# Minibinder mutations against an Ostreidae C-type lectin

The target is C-type lectin domain family 4 member A isoform X2, from Ostreidae, possibly just one domain of it.

Target sequence: MEEEPEETIECPGVWEENDGSKYCFVISKADWDLAERKCSMMGGHLVAIESESEDMWIYERMNFYTNITGPDAKWWSGGTDKDSEDIFYWQHSRQNLTFDKWNYGDPSGDKDENCLLLLLLDHWQDYPCSDEYSFICEK

Starting minibinder: SEELKKLKKENKILQEALQQVIDNTDDPKIREEAKLFKIALMQVQLMDDEAIQKYALSKTKEFLKKNSQYSSNPKAKELAQ

Backbone model:
Amino acid sequence: MEEEPEETIECPGVWEENDGSKYCFVISKADWDLAERKCSMMGGHLVAIESESEDMWIYERMNFYTNITGPDAKWWSGGTDKDSEDIFYWQHSRQNLTFDKWNYGDPSGDKDENCLLLLLLDHWQDYPCSDEYSFICEK
Amino acid sequence: SEELKKLKKENKILQEALQQVIDNTDDPKIREEAKLFKIALMQVQLMDDEAIQKYALSKTKEFLKKNSQYSSNPKAKELAQ
Repeated sequence: MEEEPEETIECPGVWEENDGSKYCFVISKADWDLAERKCSMMGGHLVAIESESEDMWIYERMNFYTNITGPDAKWWSGGTDKDSEDIFYWQHSRQNLTFDKWNYGDPSGDKDENCLLLLLLDHWQDYPCSDEYSFICEK
Repeated sequence: SEELKKLKKENKILQEALQQVIDNTDDPKIREEAKLFKIALMQVQLMDDEAIQKYALSKTKEFLKKNSQYSSNPKAKELAQ
């Protein structure tokens, strides 16, 4: 009996648990598409933040990581408007946002393809998906 | 680069010192913080980014200096001076 092994990679840190989900904070930087692929290879997806309590926990953890990355670190999430101008959805579930913490004036409405970036002090913002940042995987 | 190689060697030394803190402290808050620092340094070890290496090592040295009673690693103590 032969089974081909599934291609996987391990979380480079640890899977941190919160309320039934697990999160991997990946410090190395990638553009959004690569980050999404790496999360998939870890058995998860880029984080989808669907409640106030989930957002608060993630931001508390981001605050810890400033001890390593510095205070200006930014983290990709799974939110994007790539298939819908100015309408953000969570890529993994293909569901429109039901909860949000957009910074004032965001999303910007920029014509470029944008992805949802988490900033410690400025909450959610939209940035070009081609830019490289740290990222958070969820499973 | 030669600087990045030096920083990565220092990273490994500080990881060892963090393990000594983990092993020797009886304070669960200090133990948890040391574990998180070590795991984060393991991620940074794999990166080719001098700036993040320098920042993370500096913050780790501050933590180790505050907890020097739990680590006897002489190379780590010299780096934390």

Every structure and binding effect described here is a computed prediction, and none has been measured.

## Phe37→Tyr and Ile39→Tyr

What do two tyrosines do for the binder's second helix? This mutant is expected to be a stronger binder and becomes the working design. Position 37 keeps the target's Ile68 and trades Asn67 for Phe64, a suitable aromatic partner. Tyr39 covers the target's Gly13 and Val14, as isoleucine did. Neither mutation can claim sole credit.

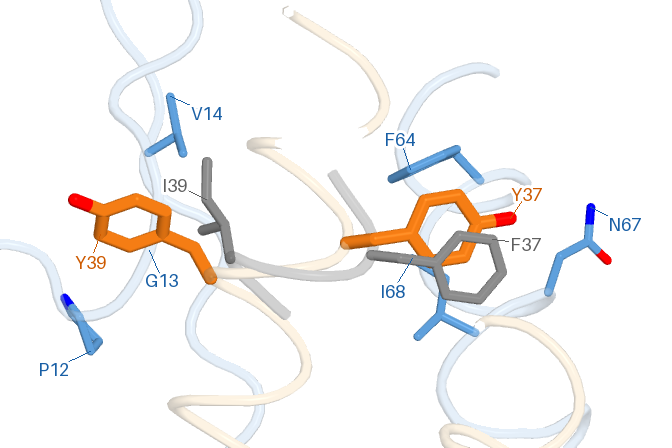
Ile39→Tyr and Phe37→Tyr near Gly13, Val14, Phe64 and Ile68, with old side chains gray, new ones orange and target residues blue. Dashes in these pictures mark polar contacts in a single prediction; the discussion ignores those that don't recur across predictions.

## Gln43→Trp and Met47→His

How do rings fare at 43, in the second helix, and 47, in the following loop? They are predicted to be strongly deleterious, leaving no reliable pose. Gln43 hydrogen-bonds to the target's backbone at Phe25 and Ile27, while Met47 rests against Ile27 and Ser28. Tryptophan probably cannot reproduce the amide's bonding.

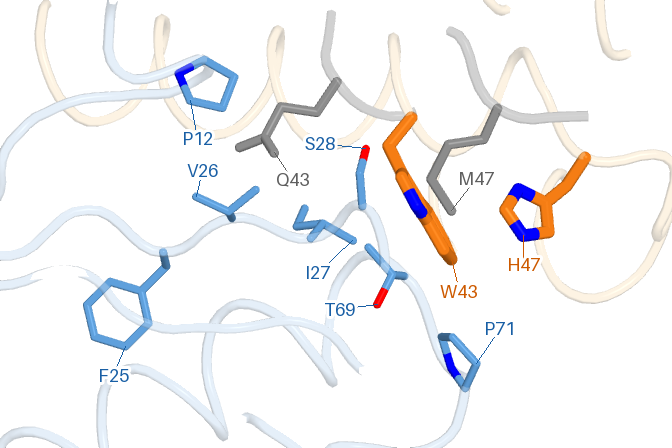
Gln43→Trp and Met47→His near the target's Phe25, Ile27 and Ser28.

## Tyr37→Lys and Met47→Gly

What about lysine at 37 with glycine in the loop? The mutant is expected to be a weaker binder. Lys37 gives up the target's Phe64 and Ile68 and only grazes Asn67, while Gly47 loses Ile27 and Ser28. Either loss of nonpolar packing could be responsible.

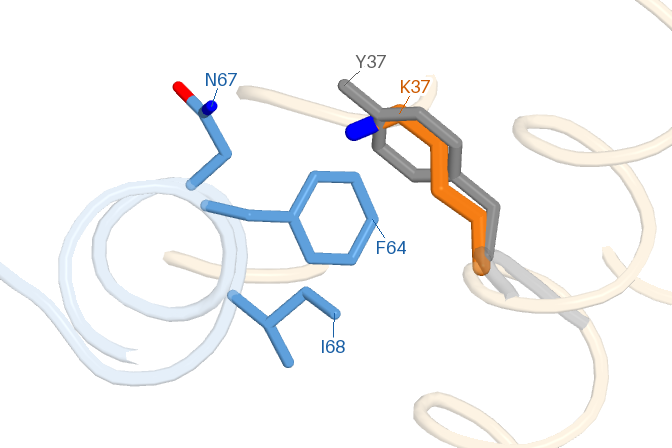
Tyr37→Lys beside the target's Phe64, Asn67 and Ile68.

## Glu33→Asp

Does shortening an acid in the second helix matter? It is predicted to be neutral, so Glu33 stays. Glutamate makes no lasting target contact here, and aspartate keeps the charge while just brushing the target's Phe64.

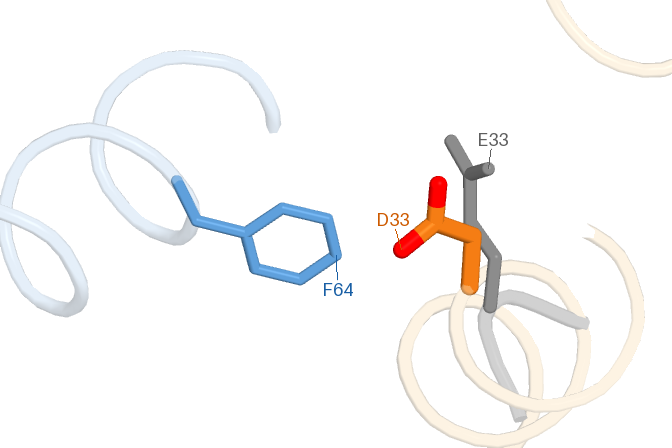
Glu33→Asp beside the target's Phe64.

## Tyr37→Arg and Ala56→Arg

Can arginines serve at 37 and at 56, in the third helix? This mutant is expected to be a much weaker binder, and its placement is uncertain. Both original residues lie against the target's Ile68, with Ala56 also forming a backbone hydrogen bond to it. Long, charged side chains plausibly suit this nonpolar spot poorly.

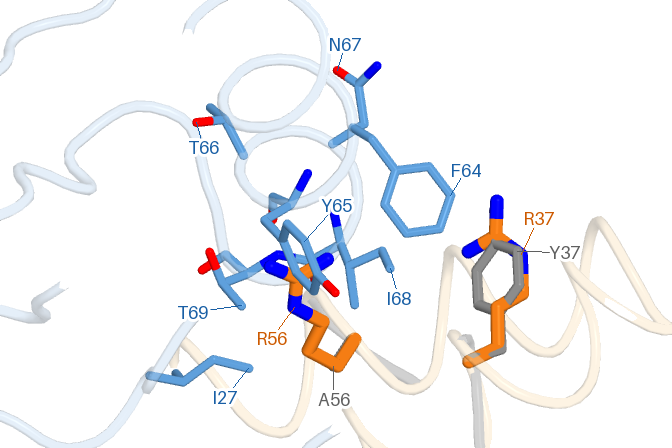
Ala56→Arg and Tyr37→Arg laid onto the earlier pose, near the target's Phe64 and Ile68.

## Ala56→Val

And valine alone at 56? The mutation is predicted to be deleterious. Valine still meets the target's Ile68, but the backbone hydrogen bond disappears, the binder shifts, and Tyr37 leaves the target's Phe64. Branching may prevent the close approach that alanine allows.

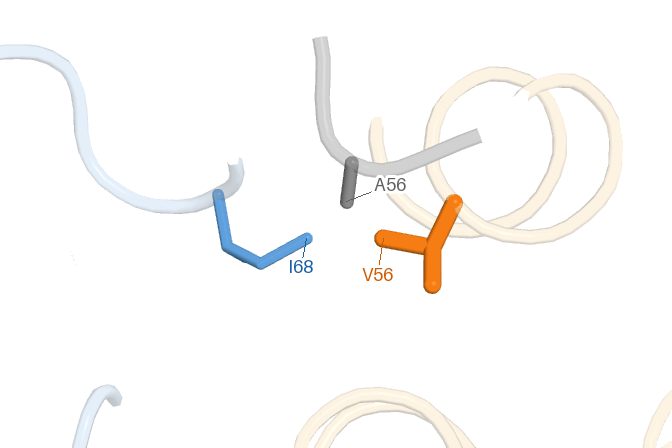
Ala56→Val beside the target's Ile68.

## Tyr39→Thr and Ala40→Phe

What if the ring moves one place along the second helix? A much weaker binder is expected, with no dependable pose. Threonine offers the target's Gly13 and Val14 less surface than Tyr39 does, and phenylalanine may not fit where Ala40 meets the target's Ile68.

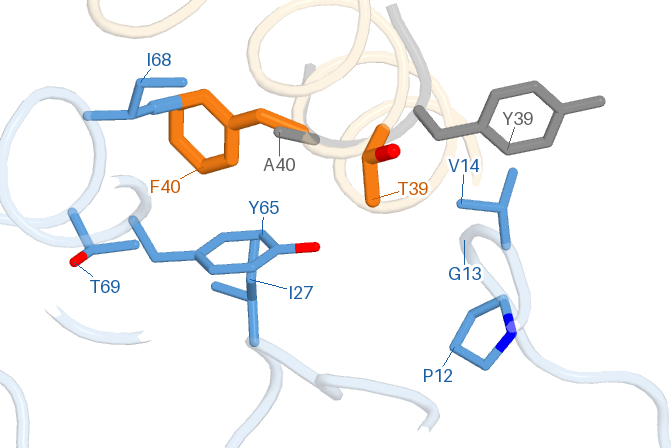
Tyr39→Thr and Ala40→Phe near the target's Gly13, Val14 and Ile68.

## Ile52→Asn

How does an amide do at 52, in the third helix? It is predicted to be deleterious. Asn52 exchanges isoleucine's packing against the target's Thr69 for a hydrogen bond to the Ile68 backbone, and the binder's Ala56 loses its own bond there. A new hydrogen bond apparently need not repay what it displaces.

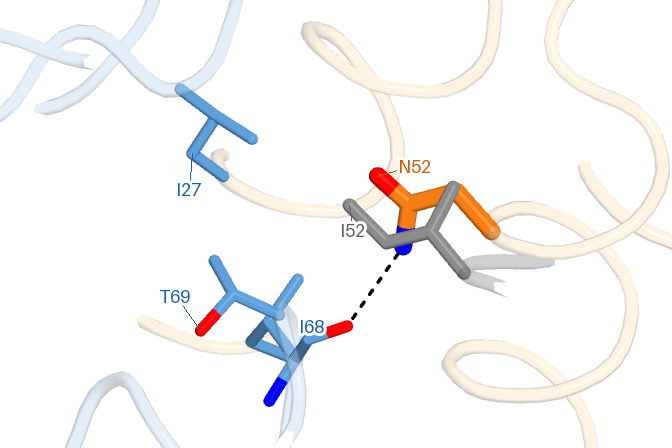
Ile52→Asn near the target's Ile68 and Thr69.

## Tyr55→Lys

What follows when a third-helix tyrosine becomes lysine? The mutation is predicted to be beneficial, and this mutant becomes the working design. Tyrosine spans the target's Asn67 through Pro71, whereas lysine covers only Ile68, Thr69 and Gly70.

Elsewhere, the binder's Glu32 gains a salt bridge to the target's Arg61, Glu33 meets Phe64, and Leu36 moves from Val14 and Glu16 to Arg61. The slender side chain may let the second helix settle differently.

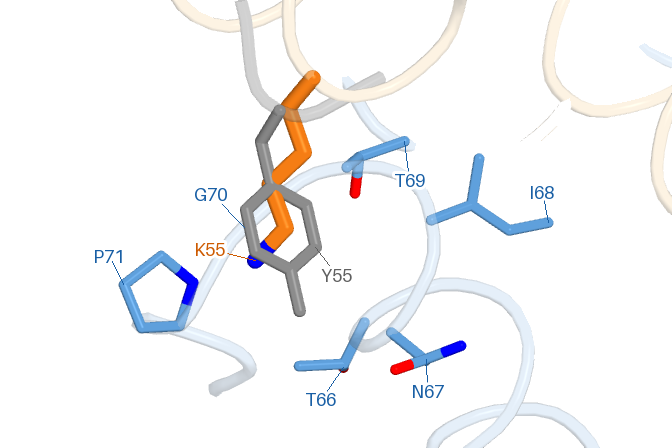
Tyr55→Lys beside the target's Ile68, Thr69 and Gly70.

## Glu33→Arg and Tyr39→Trp

How do larger residues fare at 33 and 39? The mutant is expected to be a weaker binder. Arg33 retains the target's Phe64, while Trp39 keeps Val14 and Glu16 but loses Tyr65. That loss may matter, as may added positive charge near the target's Arg61.

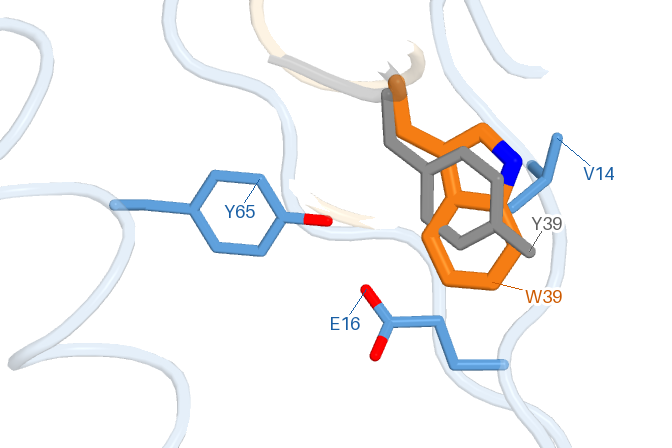
Tyr39→Trp near the target's Val14, Glu16 and Tyr65.

## Ile52→Ala and Ala56→Leu

Can bulk move from 52 to 56? The exchange is predicted to be deleterious. Ala52 hardly reaches the target's Thr69. Leu56 packs and bonds backbone to backbone with the target's Ile68, which Ala56 now only skims, but the binder's Ala40 loses Ile68. The gains seem not to cover the losses.

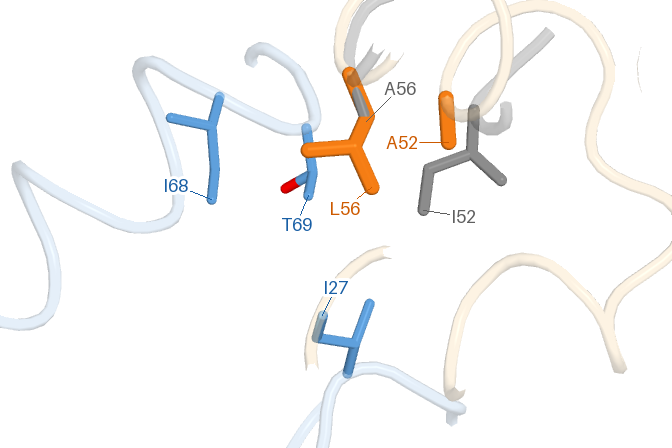
Ile52→Ala and Ala56→Leu near the target's Ile68 and Thr69.

## Tyr37→Phe

What is the hydroxyl at 37 worth? Removing it is predicted to be neutral, and Tyr37 stays. Either ring lies against the target's Phe64 and Ile68. This suggests that Tyr39 supplied the earlier gain, although the surrounding design has since changed.

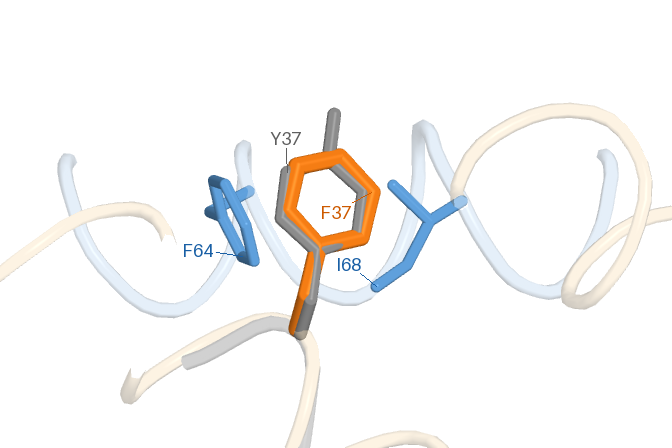
Tyr37→Phe beside the target's Phe64 and Ile68.

## Glu33→Lys and Lys55→Arg

What of lysine at 33 with arginine at 55? Together they are expected to give a weaker binder. Arg55 keeps lysine's contacts and adds a hydrogen bond to the target's Asn67 backbone, while Lys33 draws back from Phe64. Charge reversal at 33 is again a suspect, though never tested alone.

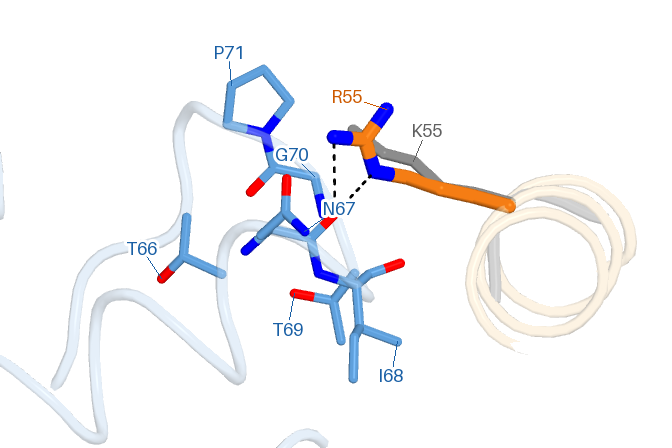
Lys55→Arg near the target's Asn67, Ile68, Thr69 and Gly70.

## Ala40→Trp and Lys55→Leu

How does more hydrophobic surface at 40 and 55 fare? It is predicted to be strongly deleterious, and no trustworthy pose emerges. Ala40 nestles against the target's Tyr65 and Ile68, where tryptophan probably lacks room. Leucine's effect at the neighbouring Ile68–Gly70 stretch cannot be separated out.

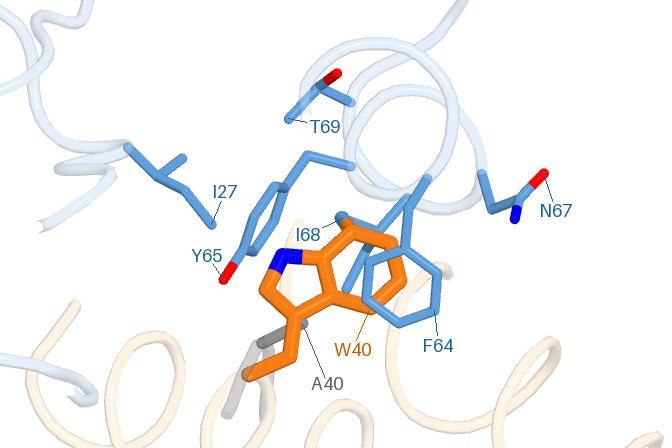
Ala40→Trp near the target's Tyr65 and Ile68.

## Tyr37→Phe and Ala40→Tyr

Now what if phenylalanine at 37 accompanies tyrosine at 40? The mutant is expected to be a far weaker binder, without a credible pose. Because Tyr37→Phe alone is predicted to be neutral, the cost points to Tyr40, which likely crowds the target's Tyr65 and Ile68.

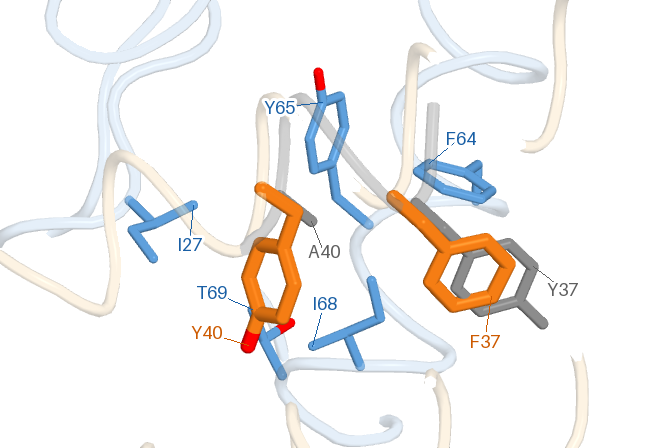
Ala40→Tyr and Tyr37→Phe near the target's Phe64, Tyr65 and Ile68.

## Met42→Trp and Gln43→Phe

What do adjacent aromatics do in the second helix? They are predicted to be strongly deleterious. Trp42 loses methionine's hold on the target's Gly13 and Val14. Phe43 touches the target's Ile27 and Ser28, but its ring cannot supply glutamine's hydrogen bonds. The binder shifts, and the salt bridge to Arg61 breaks.

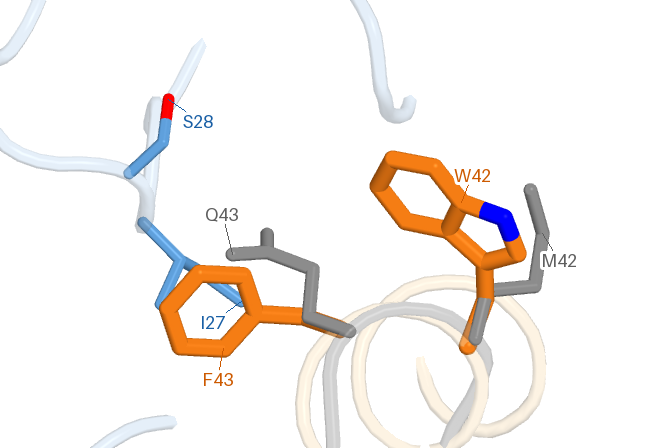
Gln43→Phe and Met42→Trp near the target's Ile27 and Ser28, with the old binder laid onto the new pose.

## Leu36→Gln and Ala56→Ser

How about polar residues at 36, in the second helix, and at 56? A much weaker binder is expected. Gln36 keeps the target's Phe64 but loses Arg61, and the Glu32 salt bridge goes too, although Ser56 bonds backbone to backbone with the target's Ile68. Leucine may help by supporting the nonpolar stem of Arg61.

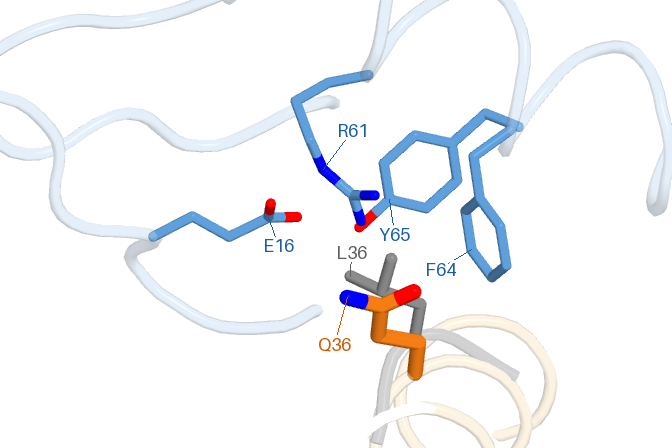
Leu36→Gln near the target's Arg61 and Phe64.

## Gln43→His and Lys59→Glu

What happens with histidine at 43 and an acid at 59, in the third helix? The pair is predicted to be strongly deleterious. Though polar, His43 makes none of glutamine's backbone bonds, resting on the target's Ile27 and Ser28. Position 59 moves from the target's Ile68 to Asn67, the binder shifts, and the Arg61 salt bridge is lost.

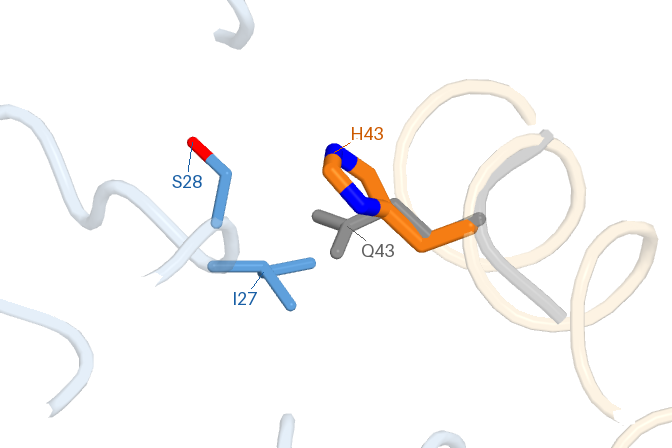
Gln43→His near the target's Ile27 and Ser28, with the old binder laid onto the new pose.

## Ala56→Thr and Lys59→Met

How do threonine and methionine suit the third helix? This mutant is expected to be a much weaker binder. Thr56 hydrogen-bonds to the target's Ile68 backbone, and Met59 touches Ile68 as lysine did, so local contacts do not explain the result. Farther off, the Arg61 salt bridge vanishes, and the binder's Glu33 and Tyr37 leave Phe64.

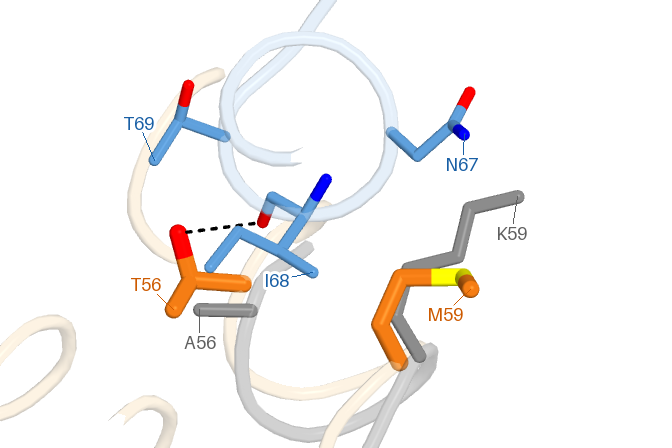
Lys59→Met and Ala56→Thr near the target's Asn67, Ile68 and Thr69.

## The design with Phe37→Tyr, Ile39→Tyr and Tyr55→Lys

The best design overall carries these three mutations. It has a confidently modelled interface and is expected to be a much stronger binder than the start.

Final sequence: SEELKKLKKENKILQEALQQVIDNTDDPKIREEAKLYKYALMQVQLMDDEAIQKKALSKTKEFLKKNSQYSSNPKAKELAQ

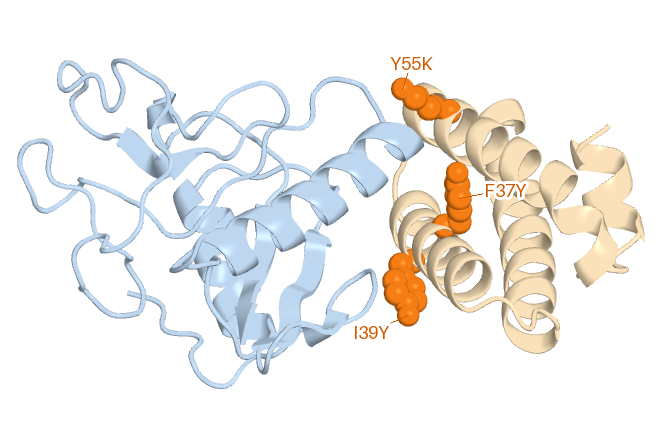
The final complex, with the target pale blue, the binder pale orange and side chains that differ from the start as orange spheres.

## What this target wants from a binder

The predictions favor nonpolar packing around the target's Phe64, Tyr65 and Ile68, supplied by leucine at binder position 36, phenylalanine or tyrosine at 37, and alanine at 40. Tyr39 and Met42 cover the target's Val14 region, and Gln43 offers an amide to the backbone of Phe25 and Ile27. Glu32 pairs with the target's Arg61, preferably with an acid beside it at 33.

Along the target's Ile68–Gly70 stretch, the predictions favor the binder's Ile52, a slender Lys55 and Ala56, with Lys59 retained. They argue against rings at 40 or 43, positive charge at 33 or 37, and replacing Ala56, though most of that evidence comes from paired mutations. Above all, they discourage gaining a local contact at the expense of the fit across both helices.